A minibinder against yeast ribosomal protein mL53

The starting design was a helical minibinder of 86 residues that laid its first and fourth helices against large ribosomal subunit protein mL53 from Saccharomycetales. All structures and outcomes here were computed, with a prediction rather than an assay settling each comparison.

Target sequence: MITKYFTSVSVKFNPFSQGAKTARLFLSRIPPSMKSTCKINYQVLDSKSKSTPLIEVTYKDKHKQNLDPESVTFKELTDKLDEHSRKLALQDAISE

Starting binder: NHMSEQELKKKRFLAFAQDVKDAIDEDDGSEEKKKEYKDIINALINAMYESPKRLMRVATELAPKAEGHVGLQTFVKLAMALAASQ

Predicted complex (target, then binder):
């Protein structure tokens, strides 16, 4: 998972639900170095919560990606997030 | 089989613990820091098996030490949520 171009990450999930695996893997794979360059928020939901699970990522170019972590696998999530990161990485290589 | 809600929560707590341990092992960093983080995880697992009050106390005490790792920090908050649900 390419995290270099993230500027904001917001995660809402219920860690006790059957569908929690993608969100917990996503949070587990956030490198310690990312905390200095990215604003990270997470919210633990329960069965009483009105909010639905969501992962929202904002990139350095202000592009936003919203995904339902209960509808995708961790691999599908990382593949989707990496699409935009690879685009930005190519732009950096050309410009620099 | 239908598991009790409490047994299912404990199973998912343990699954999260393993995912964080795996992530710690894959991170760049000193082996000393990796051991420190995994010791926090093991302490929370042990406290879960002792009591909800012990789990809350240990999670509260160890929360500052988890601030350097988002996955571990989230696991500490999960421990507090599990303790409060019992």
């Amino acid at each position: 998972m390419i995290t270099k171009y993230f500027t904001s990450v917001s995660v809402k999930f219920n860690p006790f639900s059957q569908g929690a695996k993608t969100a917990r893997l996503f949070l587990s794979r956030i490198p310690p170095s990312m905390k200095s360059t990215c604003k990270i928020n997470y919210q633990v939901l329960d069965s009483k919560s009105k909010s639905t699970p969501l992962i929202e990522v904002t990139y350095k170019d202000k592009h936003k990606q919203n995904l339902d972590p209960e509808s995708v696998t961790f691999k599908e999530l990382t593949d989707k997030l990496d699409e935009h990161s690879r685009k930005l990485a190519l732009q950096d290589a050309i410009s620099e | 089989n239908h598991m009790s809600e409490q047994e299912l929560k404990k199973k998912r707590f343990l699954a999260f613990a393993q995912d964080v341990k795996d992530a710690i092992d894959e991170d760049d960093g000193s082996e000393e820091k990796k051991k420190e983080y995994k010791d926090i995880i093991n302490a929370l697992i042990n406290a879960m098996y002792e009591s909800p009050k012990r789990l809350m106390r240990v999670a509260t005490e160890l929360a500052p030490k988890a601030e350097g790792h988002v996955g571990l920090q989230t696991f500490v908050k999960l421990a507090m949520a599990l303790a409060a649900s019992q």

Along the binder's first helix, Lys9 and Arg12 met the target loop around Phe16, Asp19 and Glu26 formed salt bridges with target Arg24 and Arg29, and Ala23 rested on target Ser28. On the fourth helix, Val70 sat against target Ile30, Lys35 and Ile40, and Gly71 made a backbone hydrogen bond with target Leu27. Further along, binder Thr74 and Lys77 touched target Tyr42, while binder Leu78, Ala81 and Leu82 gathered around target Phe16.

Round one tried Ala23Glu, at the first-helix alanine facing target Ser28. It came out far behind the start in the prediction. The variant could not be placed on the target with confidence, so crowding by the long, charged side chain is only an inference.

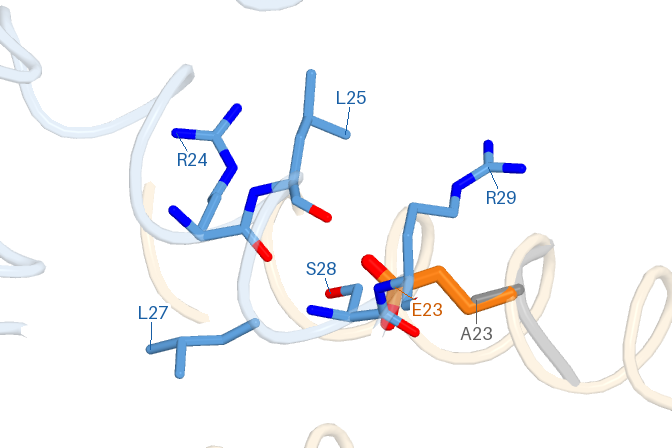
Ala23Glu laid onto the earlier pose near target Arg24, Ser28 and Arg29, with the old side chain gray, the new one orange and target residues blue. The close-ups each come from a single predicted structure, whose polar contacts are dashed; the text goes by what most predictions agree on, which may be fewer bonds.

Round two made Leu78Val in the fourth helix, where the leucine lay against target Pro15 and Phe16. The prediction put it far ahead, and it became the incumbent, the design on which further replacements were made. Valine kept both contacts and added target Val44, suggesting that a compact, branched side chain fitted this hydrophobic patch better.

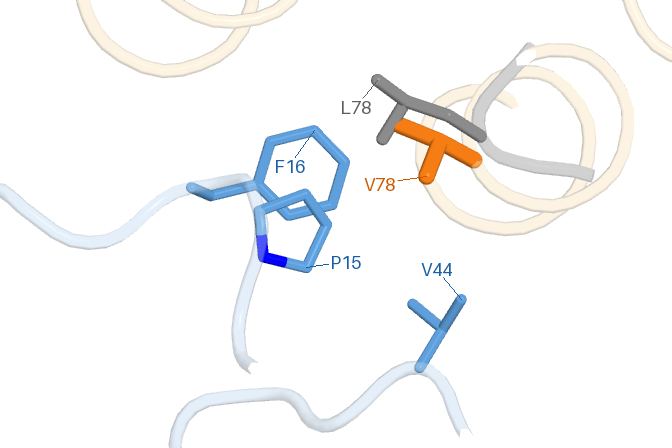
Leu78Val with target Pro15, Phe16 and Val44.

In round three, Asp19Glu lengthened the first-helix acid that paired with target Arg24 and touched Leu25. It came out ahead and was kept. Glutamate preserved both interactions and also lay against Arg24, so its extra methylene may have let the charges meet more comfortably.

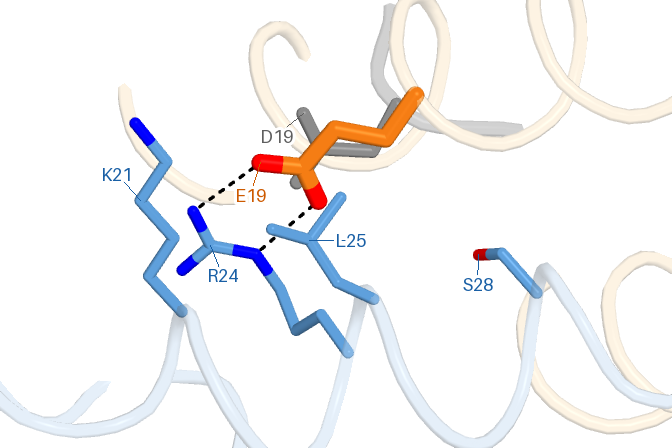
Asp19Glu with target Lys21, Arg24, Leu25 and Ser28.

Round four tested Ala23Thr, where the incumbent's alanine touched target Ser28 and Arg29. The variant fell far behind. Threonine held both contacts and even added a hydrogen bond to the Ser28 backbone, so the contacts alone do not explain the result. Possibly the helices approached too closely here to take more than a methyl group without strain.

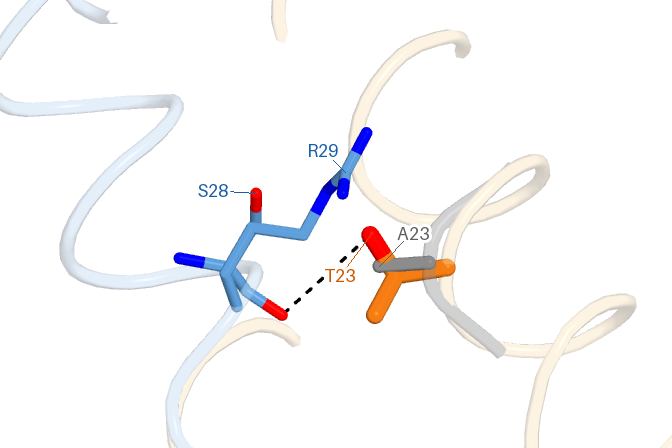
Ala23Thr beside target Ser28 and Arg29.

Round five brought His69Phe to a binder loop, where histidine only grazed target Ser28 and Pro32. It finished about level, and the incumbent stayed. Phenylalanine settled on Pro32, but binder Gly71 lost its hydrogen bond to target Leu27, and binder Gln73 lost a contact with target Tyr42. The gain and losses may have cancelled.

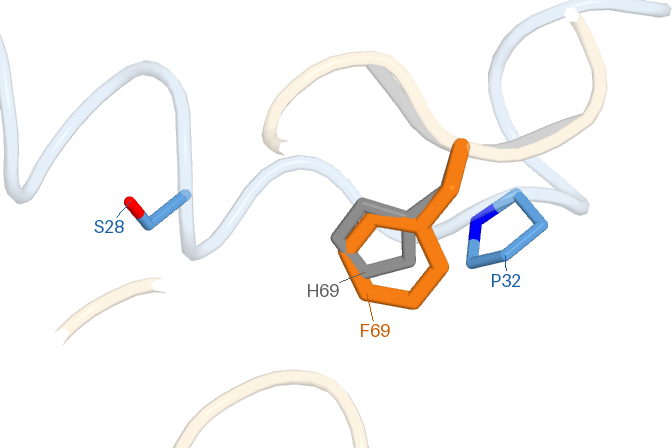
His69Phe near target Ser28 and Pro32.

In round six, Val70Leu enlarged the fourth-helix residue seated against target Ile30, Lys35 and Ile40. This came out far behind in the prediction. Leucine kept both isoleucines, left Lys35 and reached target Leu27 and Tyr42, while the binder's Gly71 hydrogen bond and Gln73 contact disappeared. Those two losses had been tolerated with His69Phe, so the leucine's own fit was the likelier problem.

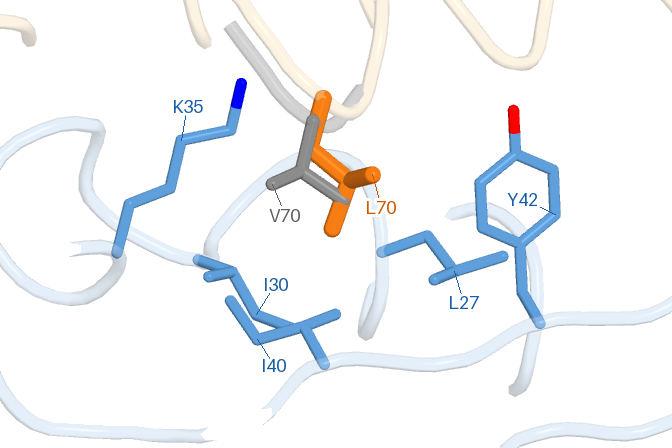
Val70Leu among target Leu27, Ile30, Lys35, Ile40 and Tyr42.

Round seven, Glu26Gly, removed the first-helix side chain that bridged to target Arg29. The prediction was essentially unchanged, and glutamate was retained. Glycine made no lasting contact with the target, which suggests that this salt bridge contributed little, as is common when water competes for the charges.

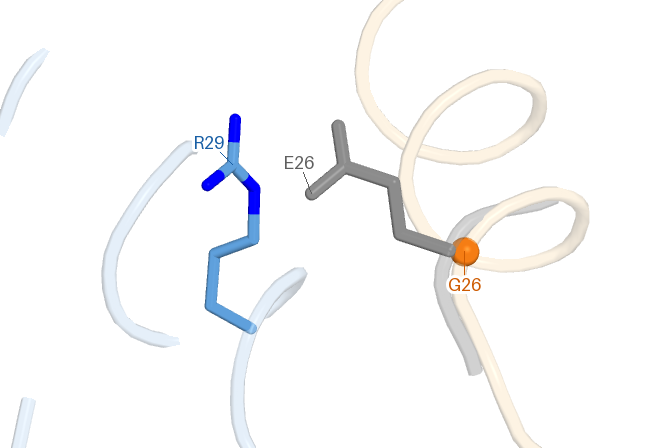
Glu26Gly opposite target Arg29.

Round eight, Glu19Ala, trimmed the binder acid that paired with target Arg24 and leaned on Leu25. It landed far behind the incumbent. Alanine merely brushed target Leu25 and Ser28, and a contact gained between binder Phe16 and target Phe13 did not compensate. Unlike the acid at binder position 26, this one seemed to matter, probably through both charge and packing.

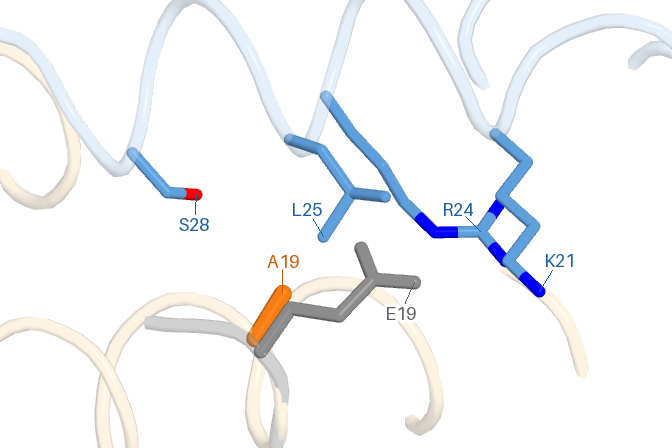
Glu19Ala with target Lys21, Arg24, Leu25 and Ser28.

Round nine made Arg12Lys in the first helix. The arginine had stretched across target Phe16, Ser17 and Gln18 and hydrogen-bonded to the backbone of that phenylalanine. The variant came out roughly even and was not adopted. Lysine touched only target Phe16, so the hydrogen bond and the wider reach appeared dispensable.

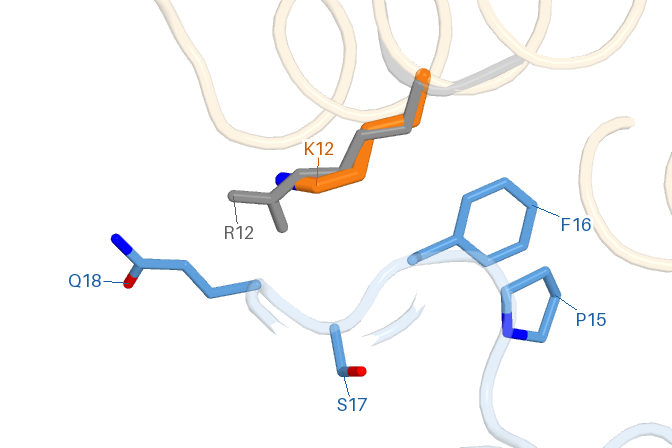
Arg12Lys beside target Pro15, Phe16, Ser17 and Gln18.

Round ten combined Arg12Glu, Glu67Thr and Ala81Met. Binder Arg12 lay along the target's Phe16 loop, Glu67 in the third helix bonded through its backbone to target Lys35, and Ala81 in the fourth touched target Phe16. The trio drew about level, leaving the incumbent in place. Glu12 switched to a salt bridge with target Arg24, and Thr67 kept the backbone bond, which needs no particular side chain. Met81 spread over target Pro15, Phe16, Val44 and Asp46, and binder Lys77 also reached Val44. The added contacts brought no net gain, though opposing effects could have been hidden.

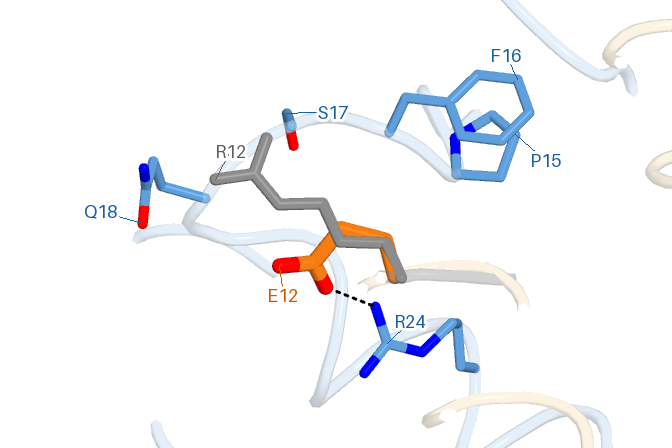
Arg12Glu with target Phe16, Ser17, Gln18 and Arg24.

Round eleven joined Arg12Leu, Gly29Leu and Lys77Thr. The arginine still lay on the target's Phe16 loop, Gly29 in a binder loop had no stable partner, and Lys77 in the fourth helix rested on target Tyr42. This set came out ahead in the prediction, and all three were carried forward. Leu12 touched target Phe16 and Ser17 without the old hydrogen bond, Leu29 reached target Pro32, and Thr77 added a hydrogen bond to Tyr42 while staying against it. Either the nonpolar packing or the new bond could have helped, but no single replacement can be credited.

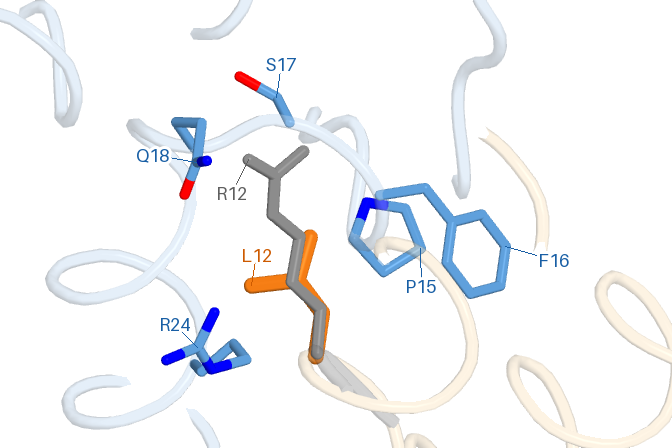
Arg12Leu with target Phe16, Ser17, Gln18 and Arg24.

Round twelve tried Ala23Asp at the binder alanine against target Ser28 and Arg29. It came out behind the new incumbent. Aspartate kept both neighbours, but binder Glu26 lost its bridge to Arg29, and binder Asp27 and Leu29 came away from target Pro32. A larger residue may have nudged this stretch off the target, consistent with the glutamate and threonine results.

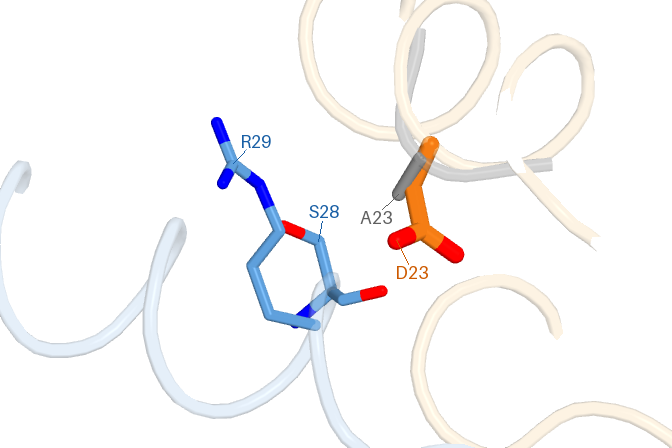
Ala23Asp beside target Ser28 and Arg29.

In round thirteen, Leu12Tyr put an aromatic ring where the binder's leucine touched target Phe16 and Ser17. The two designs were about even, and leucine stayed. Tyrosine extended the contact to target Gln18, apparently to little effect at this permissive position.

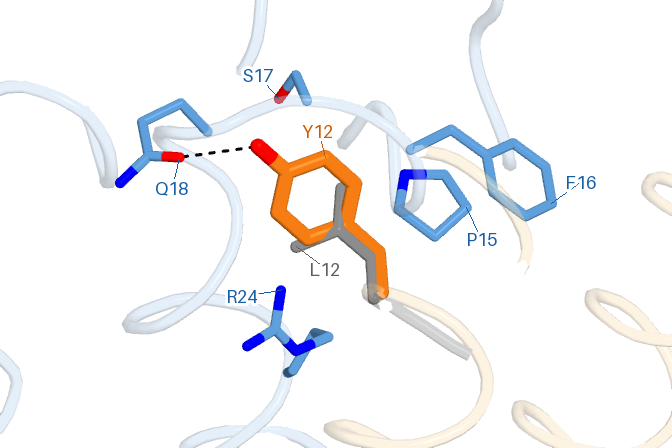
Leu12Tyr near target Phe16, Ser17 and Gln18.

Round fourteen made Gly68Ser at a binder loop residue that skimmed target Pro32 and Lys35. The prediction hardly moved, and the incumbent stood. Serine was just as loosely engaged with both, presumably because a small side chain there had little to meet.

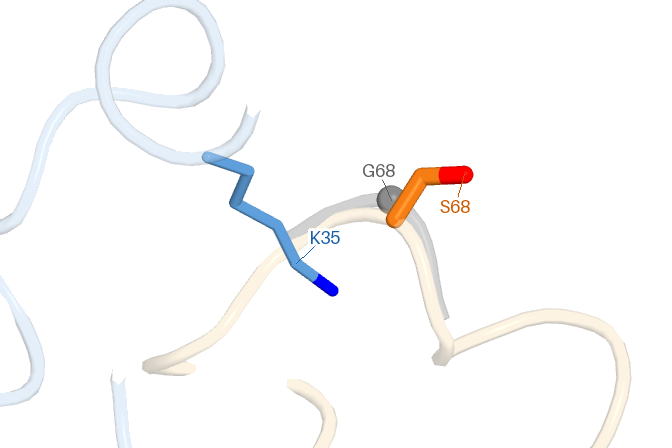
Gly68Ser near target Lys35.

Round fifteen combined Leu12His, Glu19Gln and Gly68Val. In the incumbent, Leu12 touched target Phe16 and Ser17, Glu19 paired with target Arg24, and Gly68 lay at the fringe of target Pro32 and Lys35. The combination came out far behind. His12 added target Gln18, Val68 remained peripheral, and Gln19 stayed against target Arg24 and Leu25 with a hydrogen bond in place of the salt bridge. Binder Asp27 and Leu29 also lost target Pro32. The missing charge is a plausible cause given Glu19Ala, although the other two replacements cannot be excluded.

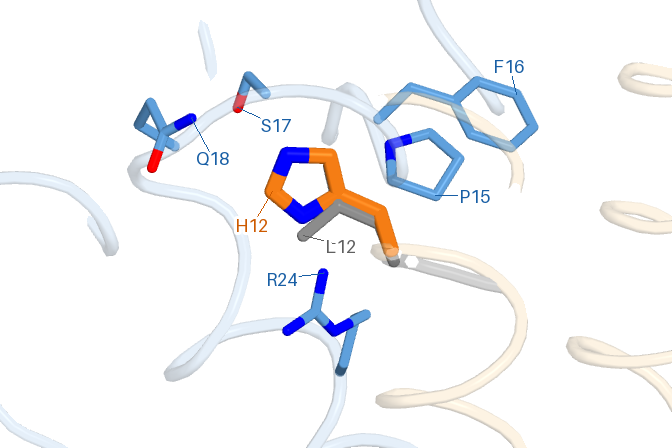
Leu12His near target Phe16, Ser17 and Gln18.

Round sixteen brought together Lys9Glu and Glu19Asp in the first helix and Asp27Asn in the following loop. Lys9 had touched target Phe16, Glu19 target Arg24 and Leu25, and Asp27 target Pro32. The prediction placed the variant behind. Glu9 and Asn27 kept their partners, while Asp19 held the salt bridge but no longer lay against Arg24. Elsewhere, binder Phe16, Thr74 and Thr77 gained target Phe13, Leu27 and Val44 respectively, while binder Leu12 lost target Ser17 and binder Gln73 lost target Tyr42. Shortening the acid probably contributed, since it reversed round three, but its effect was not isolated here.

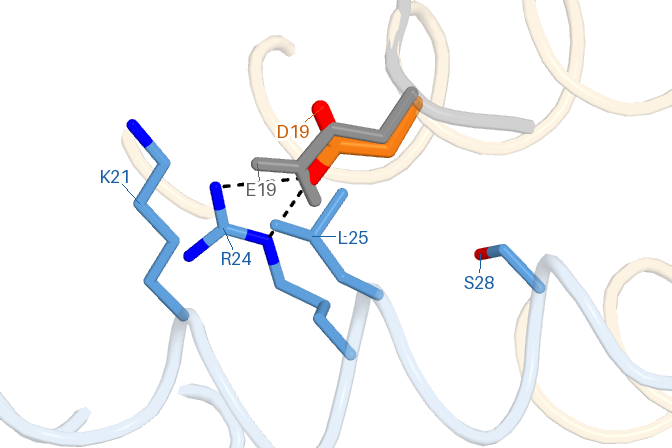
Glu19Asp with target Lys21, Arg24, Leu25 and Ser28.

The best design overall was the incumbent from round eleven, carrying Arg12Leu, Asp19Glu, Gly29Leu, Lys77Thr and Leu78Val. It came out far ahead of the start, with a confidently predicted interface.

Final binder: NHMSEQELKKKLFLAFAQEVKDAIDEDDLSEEKKKEYKDIINALINAMYESPKRLMRVATELAPKAEGHVGLQTFVTVAMALAASQ

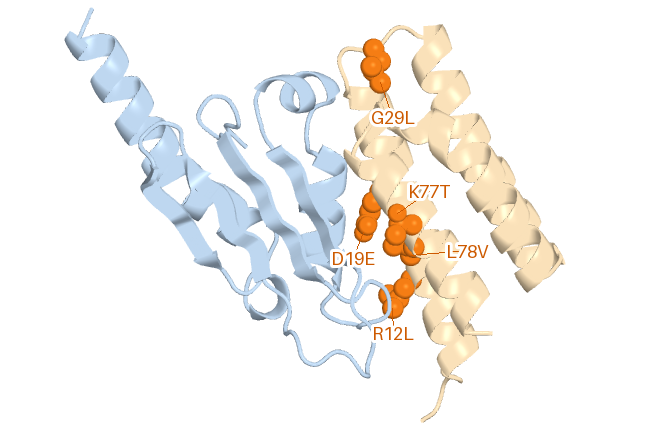
The whole final complex, with the target pale blue, the binder pale orange and side chains that differ from the start as orange spheres.

Against mL53, the predictions favor a binder with glutamate at position 19, offering both charge and reach to target Arg24, and alanine at 23, close against target Ser28 and Arg29. On the fourth helix they favor valine over leucine at both 70, beside target Ile30 and Ile40, and 78, beside target Pro15 and Phe16. Binder Leu12, Leu29 and Thr77, facing target Phe16, Pro32 and Tyr42, are supported only as a set. Binder position 12 accepted varied side chains, and the single replacements at 26, 68 and 69 made little difference. The predictions argue against enlarging binder residue 23 or 70, against shortening or neutralizing the acid at 19, and against assuming that an extra contact means a better fit.